The target is a GNAT family N-acetyltransferase from Hyphomicrobiales.

Target sequence: MKRVFTMPGDTQPVLTTERLMLRAFRLEDADTVSQLAGEWDVAHMMAPVPYPYPLSAAKDWIRSHRQCAIEGTDLTFAIWQGDTLIGSINIENRGDDTAGIGYWVGKEYWNKGYASEAVTETLSYAFGELGINLLLTDLFADNLASARVLEKAGFAFACEKSGWSEARQETCPKREYRLTQARWQAQKGLL

Starting binder sequence: SRTEELRRRVDDAYRDIMRRVGGDLGAEMRAAKRAAERLKREFGPDPVTLFFIRVLFRRLFGHVY

Predicted structure:
Amino acid sequence: MKRVFTMPGDTQPVLTTERLMLRAFRLEDADTVSQLAGEWDVAHMMAPVPYPYPLSAAKDWIRSHRQCAIEGTDLTFAIWQGDTLIGSINIENRGDDTAGIGYWVGKEYWNKGYASEAVTETLSYAFGELGINLLLTDLFADNLASARVLEKAGFAFACEKSGWSEARQETCPKREYRLTQARWQAQKGLL
Amino acid sequence: SRTEELRRRVDDAYRDIMRRVGGDLGAEMRAAKRAAERLKREFGPDPVTLFFIRVLFRRLFGHVY
């Protein structure tokens, strides 16, 4: 039987870091999501995000989160810095104790270490609490900033692929990155 | 049940899209968006409907949503 994410009670867990709080989105966050993820520099690095990004699409996205968590297919966190929503990070169940992660951070919050901080906490949750053994993540090949974030977290390049970019309206090269629980544990022991 | 009907509708949409335009990712995306709009009109944009729409997109595009 494939492992399924579980939520205690009716609420998604809240994760915290030095500067960040990771928690479920609320529907009222949709306006900010549409604005932050709808900026070209963010949207075109996210395969499914259209440009422009309608408020209705952001609302539908948030509305889906509770059922995805119940079904054990996705667990999606809003990233908060203080009282400011700055991005999102999710864990996608791939079956067989394998998951993916995806994230975005609004352009004005780049180059402050927020993505790395959120990724580090999410790895601890996925590997430590959810029993995930393998994380896989795809990036467009030209998303060098996210590749560096993943590499700093211990991910290694695994293979090339391609995928549709809704914002760019074209098929673009992608790269897949992998991190095993064993490697994550080993690198923590060296630090 | 409504959940069973949504699952069947997504299965049917996936097979139809792959049969008609499989391998053309742009055409698959356009067809998937049309299917999603039909499902929202027929079943409403409630969390269960939106979940099954995400299932369709995952089957077509992998972990892309």

All structures and binding outcomes described here are computed predictions, not measurements.

## Variant 1: Phe51Ser

The starting binder is the first reference. Its Phe51, in helix 3, lies against target Gln67, Cys68, Glu71 and Thr73. Mutation to serine is predicted to destabilize the complex severely, and is dropped. Serine reaches only Gln67, and binder Arg58 loses its salt bridge to target Glu92. The small side chain probably cannot cover the patch that the ring occupied.

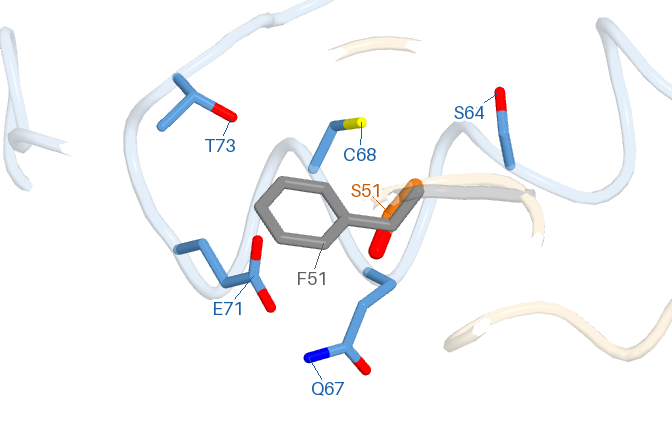
Phe51Ser beside target Gln67, Cys68, Glu71 and Thr73, with the old side chain gray, the new one orange and target residues blue. Here and below, any dashes link polar atoms that lie close in one sampled model; the text follows the consensus of the predictions, so the two can differ.

## Variant 2: Met29Trp

Binder Met29, in helix 2, touches target Trp164 and Glu166. Tryptophan here is predicted to stabilize the complex, and this variant becomes the reference. Trp29 keeps both contacts, reaches target Pro48 and hydrogen-bonds to Glu166. The indole's broad face and NH donor likely suit this partly nonpolar, partly acidic site.

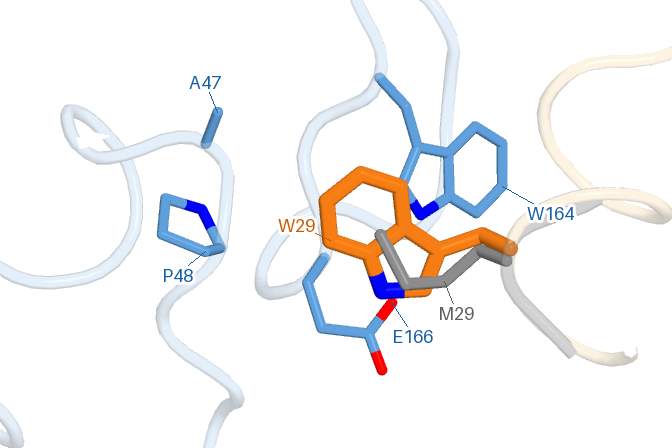
Met29Trp with target Ala47, Pro48, Trp164 and Glu166.

## Variant 3: Lys33Gly and Lys40Glu

These helix 2 lysines form salt bridges with target Glu166 and Asp60, respectively. The double mutation is predicted to be highly damaging, so the reference stands. The binder can no longer be placed reliably. Removing both positive charges, adding a negative one and loosening the helix with glycine could all contribute.

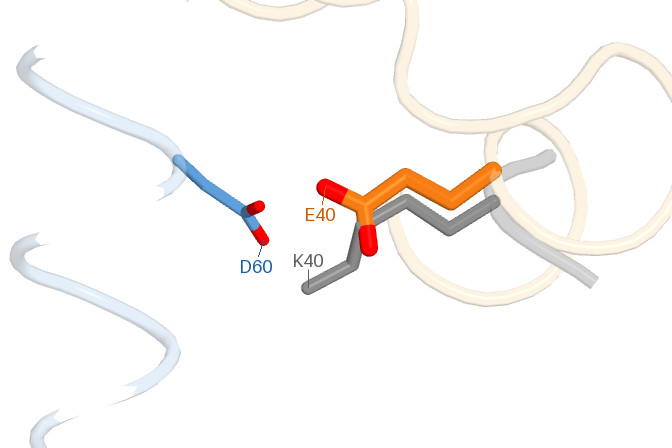
Lys40Glu with target Asp60.

## Variant 4: Arg38Glu

Arg38, also in helix 2, has no consistent contact with the target. The charge reversal is predicted to be tolerated but is not adopted. Glutamate finds no partner either, which probably explains why charge matters little here.

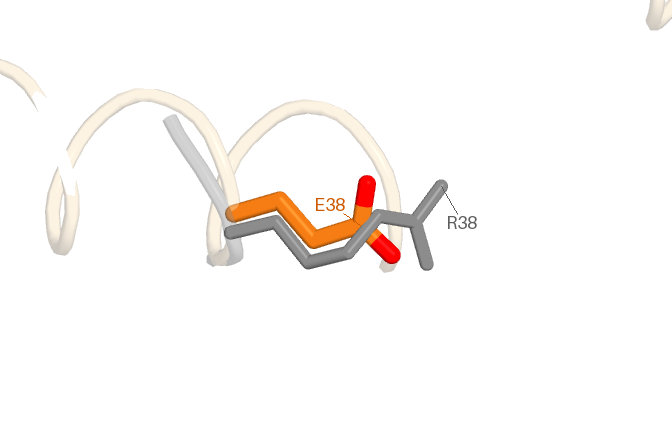
Arg38Glu, with no target residue close enough to be drawn.

## Variant 5: His63Asp

His63, in the binder's C-terminal loop, touches target Glu92 and Arg94 and hydrogen-bonds to Glu92. Predicted stability is essentially unchanged with aspartate, and histidine stays. Asp63 makes no lasting contact, but binder Arg58 gains hydrogen bonds to the target backbone at Thr73 and Asn93, perhaps compensating.

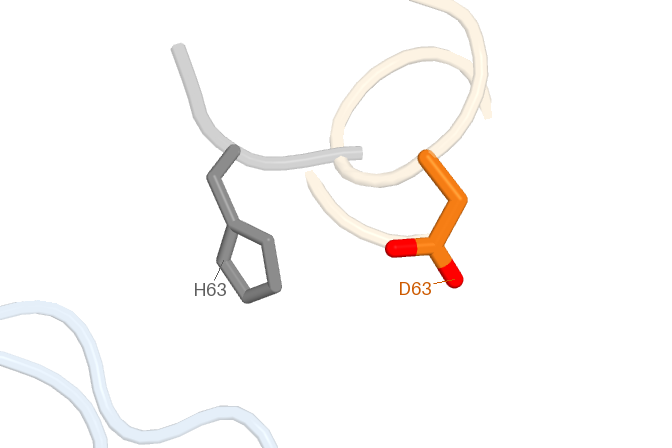
His63Asp, with the old binder laid onto the new pose and no target residue near enough to be drawn.

## Variant 6: Lys33Glu

This mutation alters only Lys33, the salt-bridge partner of target Glu166. It is predicted to destabilize the complex, and lysine is retained. Glu33 sits close to Glu166, so repulsion probably replaces attraction. Binder Tyr65 also loses contact with target Gly102.

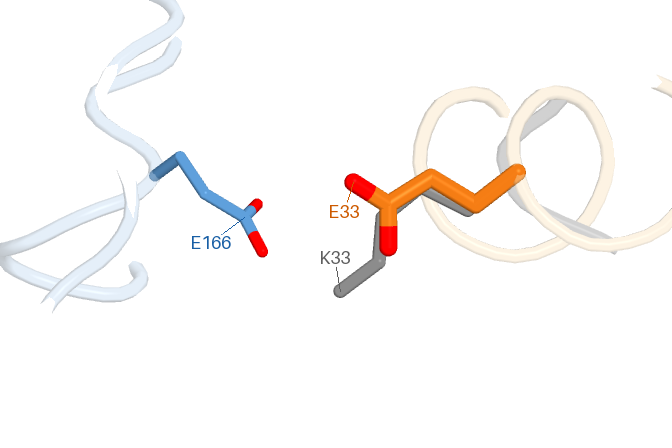
Lys33Glu with target Glu166.

## Variant 7: Phe51Tyr

Here a hydroxyl is added to the ring that meets target Gln67, Cys68, Glu71 and Thr73. The mutation is predicted to be neutral, leaving the reference as it is. Tyrosine keeps the same contacts. Together with the serine result, this suggests that the ring matters and the hydroxyl adds little.

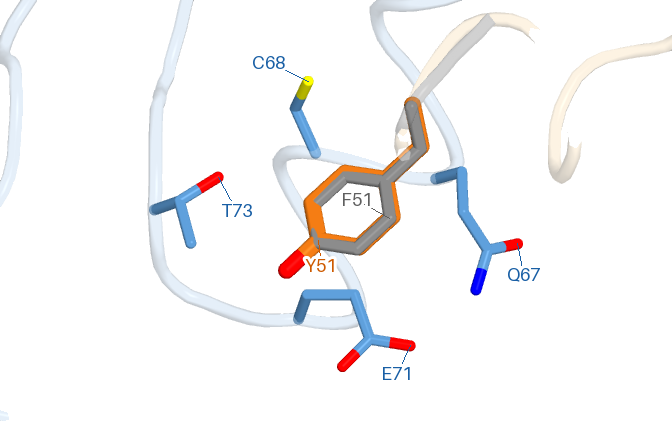
Phe51Tyr against target Gln67, Cys68, Glu71 and Thr73.

## Variant 8: Arg54Phe, His63Gly and Tyr65Ile

Arg54, in helix 3, hydrogen-bonds to target Ser64, touches Cys68 and forms a salt bridge with Asp74. In the loop, His63 meets target Glu92 and Arg94, and Tyr65 rests against Ile101 and Gly102. Strong destabilization is predicted for the combination, which is discarded.

Phe54 lies against target Trp61 and Ser64 but has no polar group to offer Asp74. Gly63 only grazes target Glu92, and Ile65 only grazes Pro48. Losses at any of these positions could be responsible.

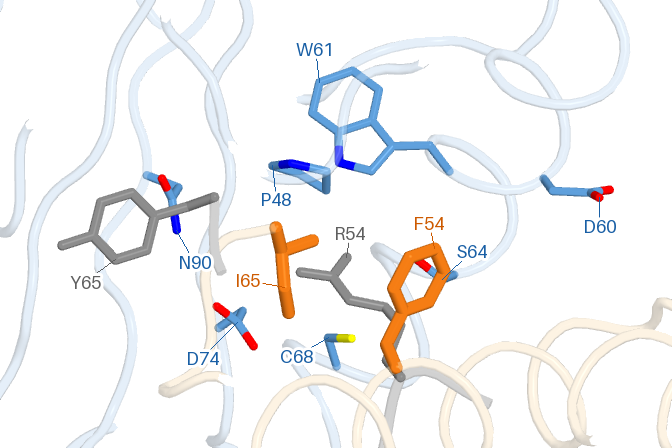
Tyr65Ile and Arg54Phe, with target residues including Pro48, Trp61, Ser64 and Asp74.

## Variant 9: His63Trp

A larger ring replaces the histidine beside target Glu92 and Arg94. This is predicted to be tolerated, without benefit, and is not carried forward. Trp63 extends the contacts to target Gly100, Ile101, Gly102 and Asp138. However, the hydrogen bond to Glu92 disappears and binder Leu25 leaves target Trp164, so gains and losses may cancel.

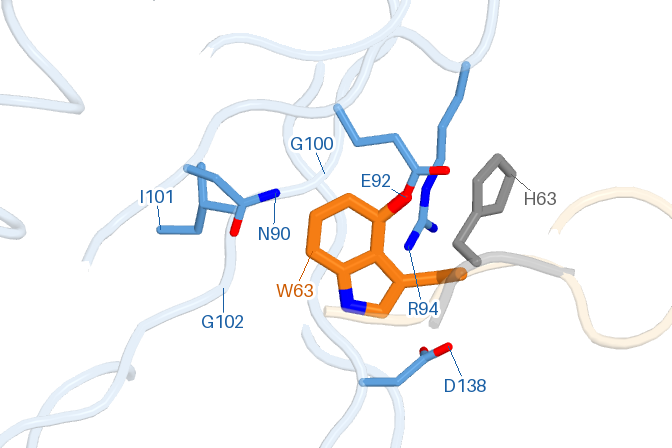
His63Trp among target Glu92, Arg94, Gly100, Ile101, Gly102 and Asp138.

## Variant 10: Leu25Ala and Tyr65Asn

Leu25, in helix 2, touches target Gly163 and Trp164, while the terminal Tyr65 touches Ile101 and Gly102. The pair of mutations is predicted to be advantageous, and both join Trp29 in the new reference. Ala25 retains only target Trp164, and Asn65 only Gly102. These reduced contacts do not explain the gain, and neither mutation can be credited alone.

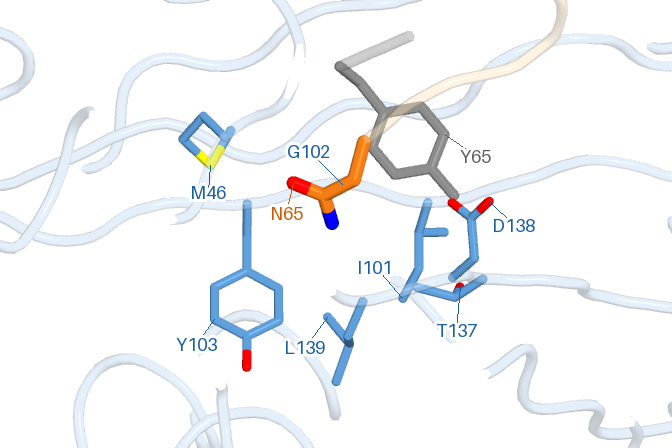
Tyr65Asn near target Ile101, Gly102, Tyr103 and Asp138.

## Variant 11: Pro45Tyr, Leu50Gln and His63Phe

Pro45, in the loop before helix 3, brushes target Asp60 and Arg63. Leu50, within that helix, lies against the same residues and Ser64, while His63 meets target Glu92 and Arg94. Together the mutations are predicted to be severely damaging, and none is kept. No dependable binding arrangement emerges. Since position 63 accepts aspartate and tryptophan, losing the proline or the nonpolar leucine is the likelier cause.

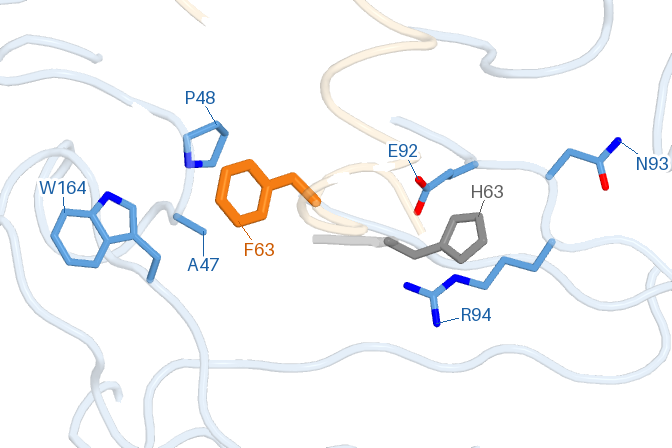
His63Phe, laid onto the earlier design's pose, near target Pro48, Glu92, Arg94 and Trp164.

## Variant 12: Pro45Lys, Pro47Arg and Phe51Tyr

Pro45 lightly touches target Asp60 and Arg63, and Pro47, at the start of helix 3, skims Arg63, Ser64 and Gln67. Phe51 covers the patch around target Cys68. This variant is predicted to destabilize the complex greatly and is set aside.

Tyr51 preserves the ring's contacts. Lys45 gains a salt bridge to target Asp60 but approaches Arg63, and Arg47 hydrogen-bonds to target Gln67 but lies against Arg66. Repulsion between positive charges, or lost proline rigidity, may outweigh the new bonds.

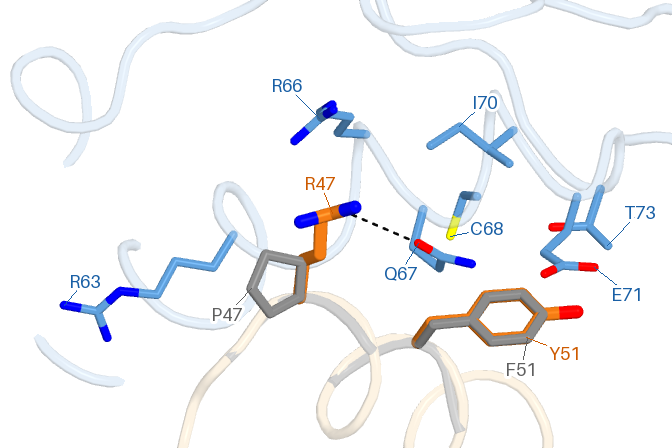
Phe51Tyr and Pro47Arg along target Arg63, Arg66, Gln67, Cys68 and Glu71.

## Variant 13: Pro47His and Phe51Tyr

Pro47, at the edge of target Arg63, Ser64 and Gln67, again changes along with the ring beside Cys68. The prediction is heavy damage, so the reference holds. The binder's position becomes uncertain. Phe51Tyr alone is tolerated in an earlier reference, which points to Pro47His. Proline may shape the start of helix 3 despite its slight contact with the target.

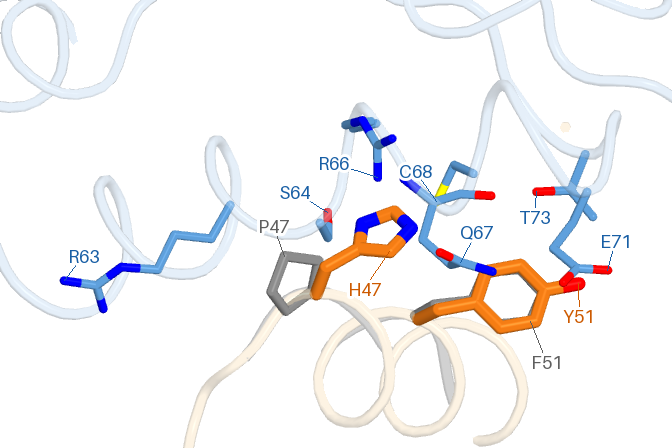
Phe51Tyr and Pro47His, laid onto the earlier design's pose, near target Arg63, Ser64, Gln67 and Cys68.

## Variant 14: Arg34Ala, Arg54Tyr and His63Ser

Arg34, in helix 2, has no regular target partner. Arg54 engages target Ser64, Cys68 and Asp74, and His63 engages Glu92 and Arg94. This combination is predicted to stabilize the complex, and all three mutations enter the reference.

Ala34 remains out of contact. Tyr54 lies against target Cys68 and Asp74 and hydrogen-bonds to the latter, which phenylalanine's side chain cannot do. Ser63 hydrogen-bonds to target Glu92 and Arg94. New hydrogen bonds also link the binder's Val64 backbone to Glu92, and binder Arg58 to the target's Asn93 backbone, although Arg58 now approaches the like-charged Arg94. This polar network plausibly helps, but individual contributions cannot be separated.

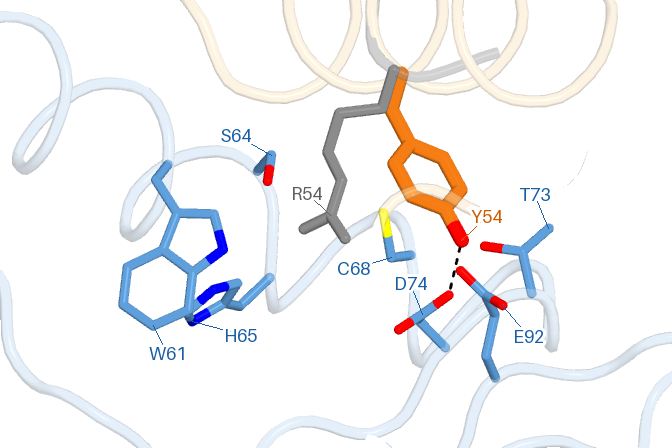
Arg54Tyr with target Ser64, Cys68, Thr73 and Asp74.

## Variant 15: Leu50Pro and Tyr54Arg

Leu50 touches target Asp60, Arg63 and Ser64, while Tyr54 meets Cys68 and Asp74. A large loss of stability is predicted, and both mutations are dropped. Arg54 recovers its former contacts, but Pro50 loses target Arg63, and the binder's Val64 backbone no longer bonds to target Glu92. Because earlier references accommodate Arg54, the stronger suspect is proline, which lacks a backbone NH and could distort helix 3.

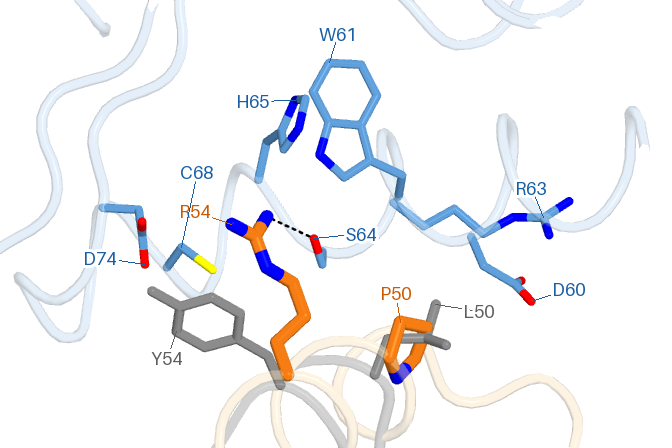
Tyr54Arg and Leu50Pro near target Asp60, Arg63, Ser64, Cys68 and Asp74.

## Variant 16: Val64Leu

Val64, in the terminal loop, hydrogen-bonds to target Glu92 through its backbone. Leucine is predicted to make little difference, and valine stays. The bond persists, as is reasonable for an interaction that does not use the side chain.

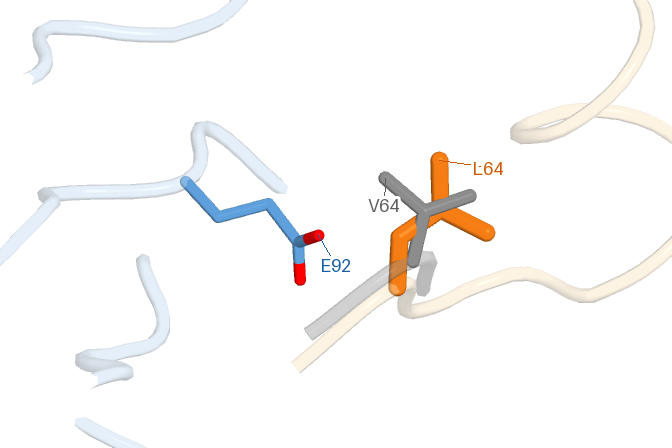
Val64Leu with target Glu92.

## Variant 17: Tyr54His

Tyr54 rests against target Cys68 and hydrogen-bonds to Asp74. Histidine is predicted to be tolerated, though it does not displace the reference. It keeps both interactions, suggesting that either polar ring can serve. Meanwhile, target Glu92 loses its salt bridge with binder Arg58 and gains a hydrogen bond with binder Asn65.

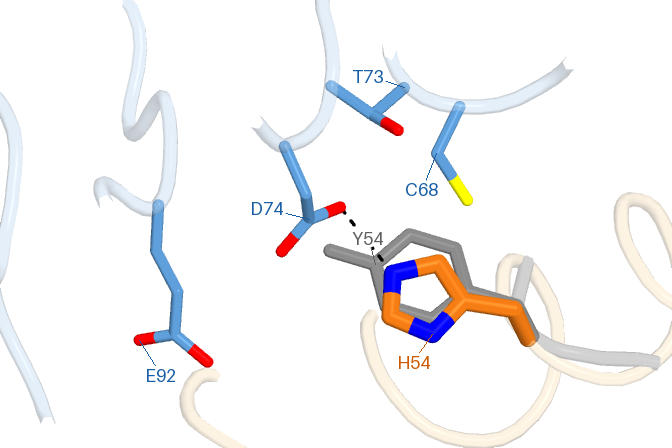
Tyr54His with target Cys68, Thr73, Asp74 and Glu92.

## The final design and the target's preferences

The best design is variant 14, carrying Leu25Ala, Met29Trp, Arg34Ala, Arg54Tyr, His63Ser and Tyr65Asn. It is predicted, with a confidently modelled interface, to form a far more stable complex than the starting binder.

Final binder sequence: SRTEELRRRVDDAYRDIMRRVGGDAGAEWRAAKAAAERLKREFGPDPVTLFFIYVLFRRLFGSVN

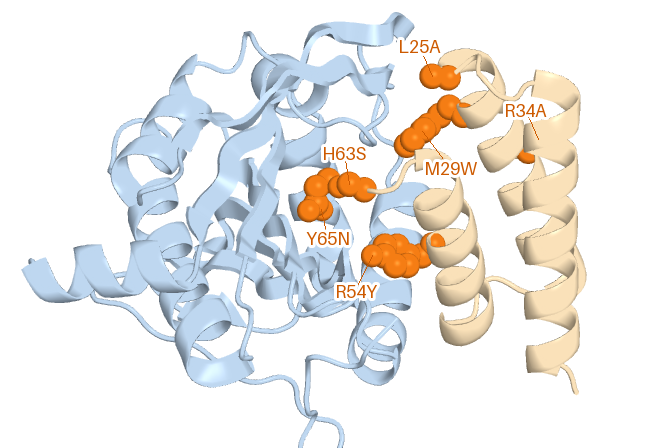
The whole final complex, with the target pale blue, the binder pale orange and side chains that differ from the start as orange spheres.

On binder helix 2, the predictions favor tryptophan at position 29, against target Pro48, Trp164 and Glu166, and a positive charge at 33 to pair with Glu166. Lys40 pairs with target Asp60, although its contribution is not isolated.

On helix 3, they favor an aromatic ring at 51 over target Gln67, Cys68, Glu71 and Thr73, and leucine at 50 against Asp60, Arg63 and Ser64. Position 54 suits a side chain that can bond to target Asp74, such as tyrosine or histidine. Arg58, never mutated, forms a salt bridge with target Glu92.

The terminal loop is more permissive. In the best design, small polar residues at 63 and 65 hydrogen-bond to target Glu92, Arg94 and Asn90, while extra bulk at 63 or 64 brings no predicted gain.

The predictions argue against a negative charge at binder position 33 and a small side chain at 51. Less directly, since the evidence comes from combined mutations, they also discourage replacing Pro45, Pro47 or Leu50, and placing positive charges beside target Arg63 and Arg66.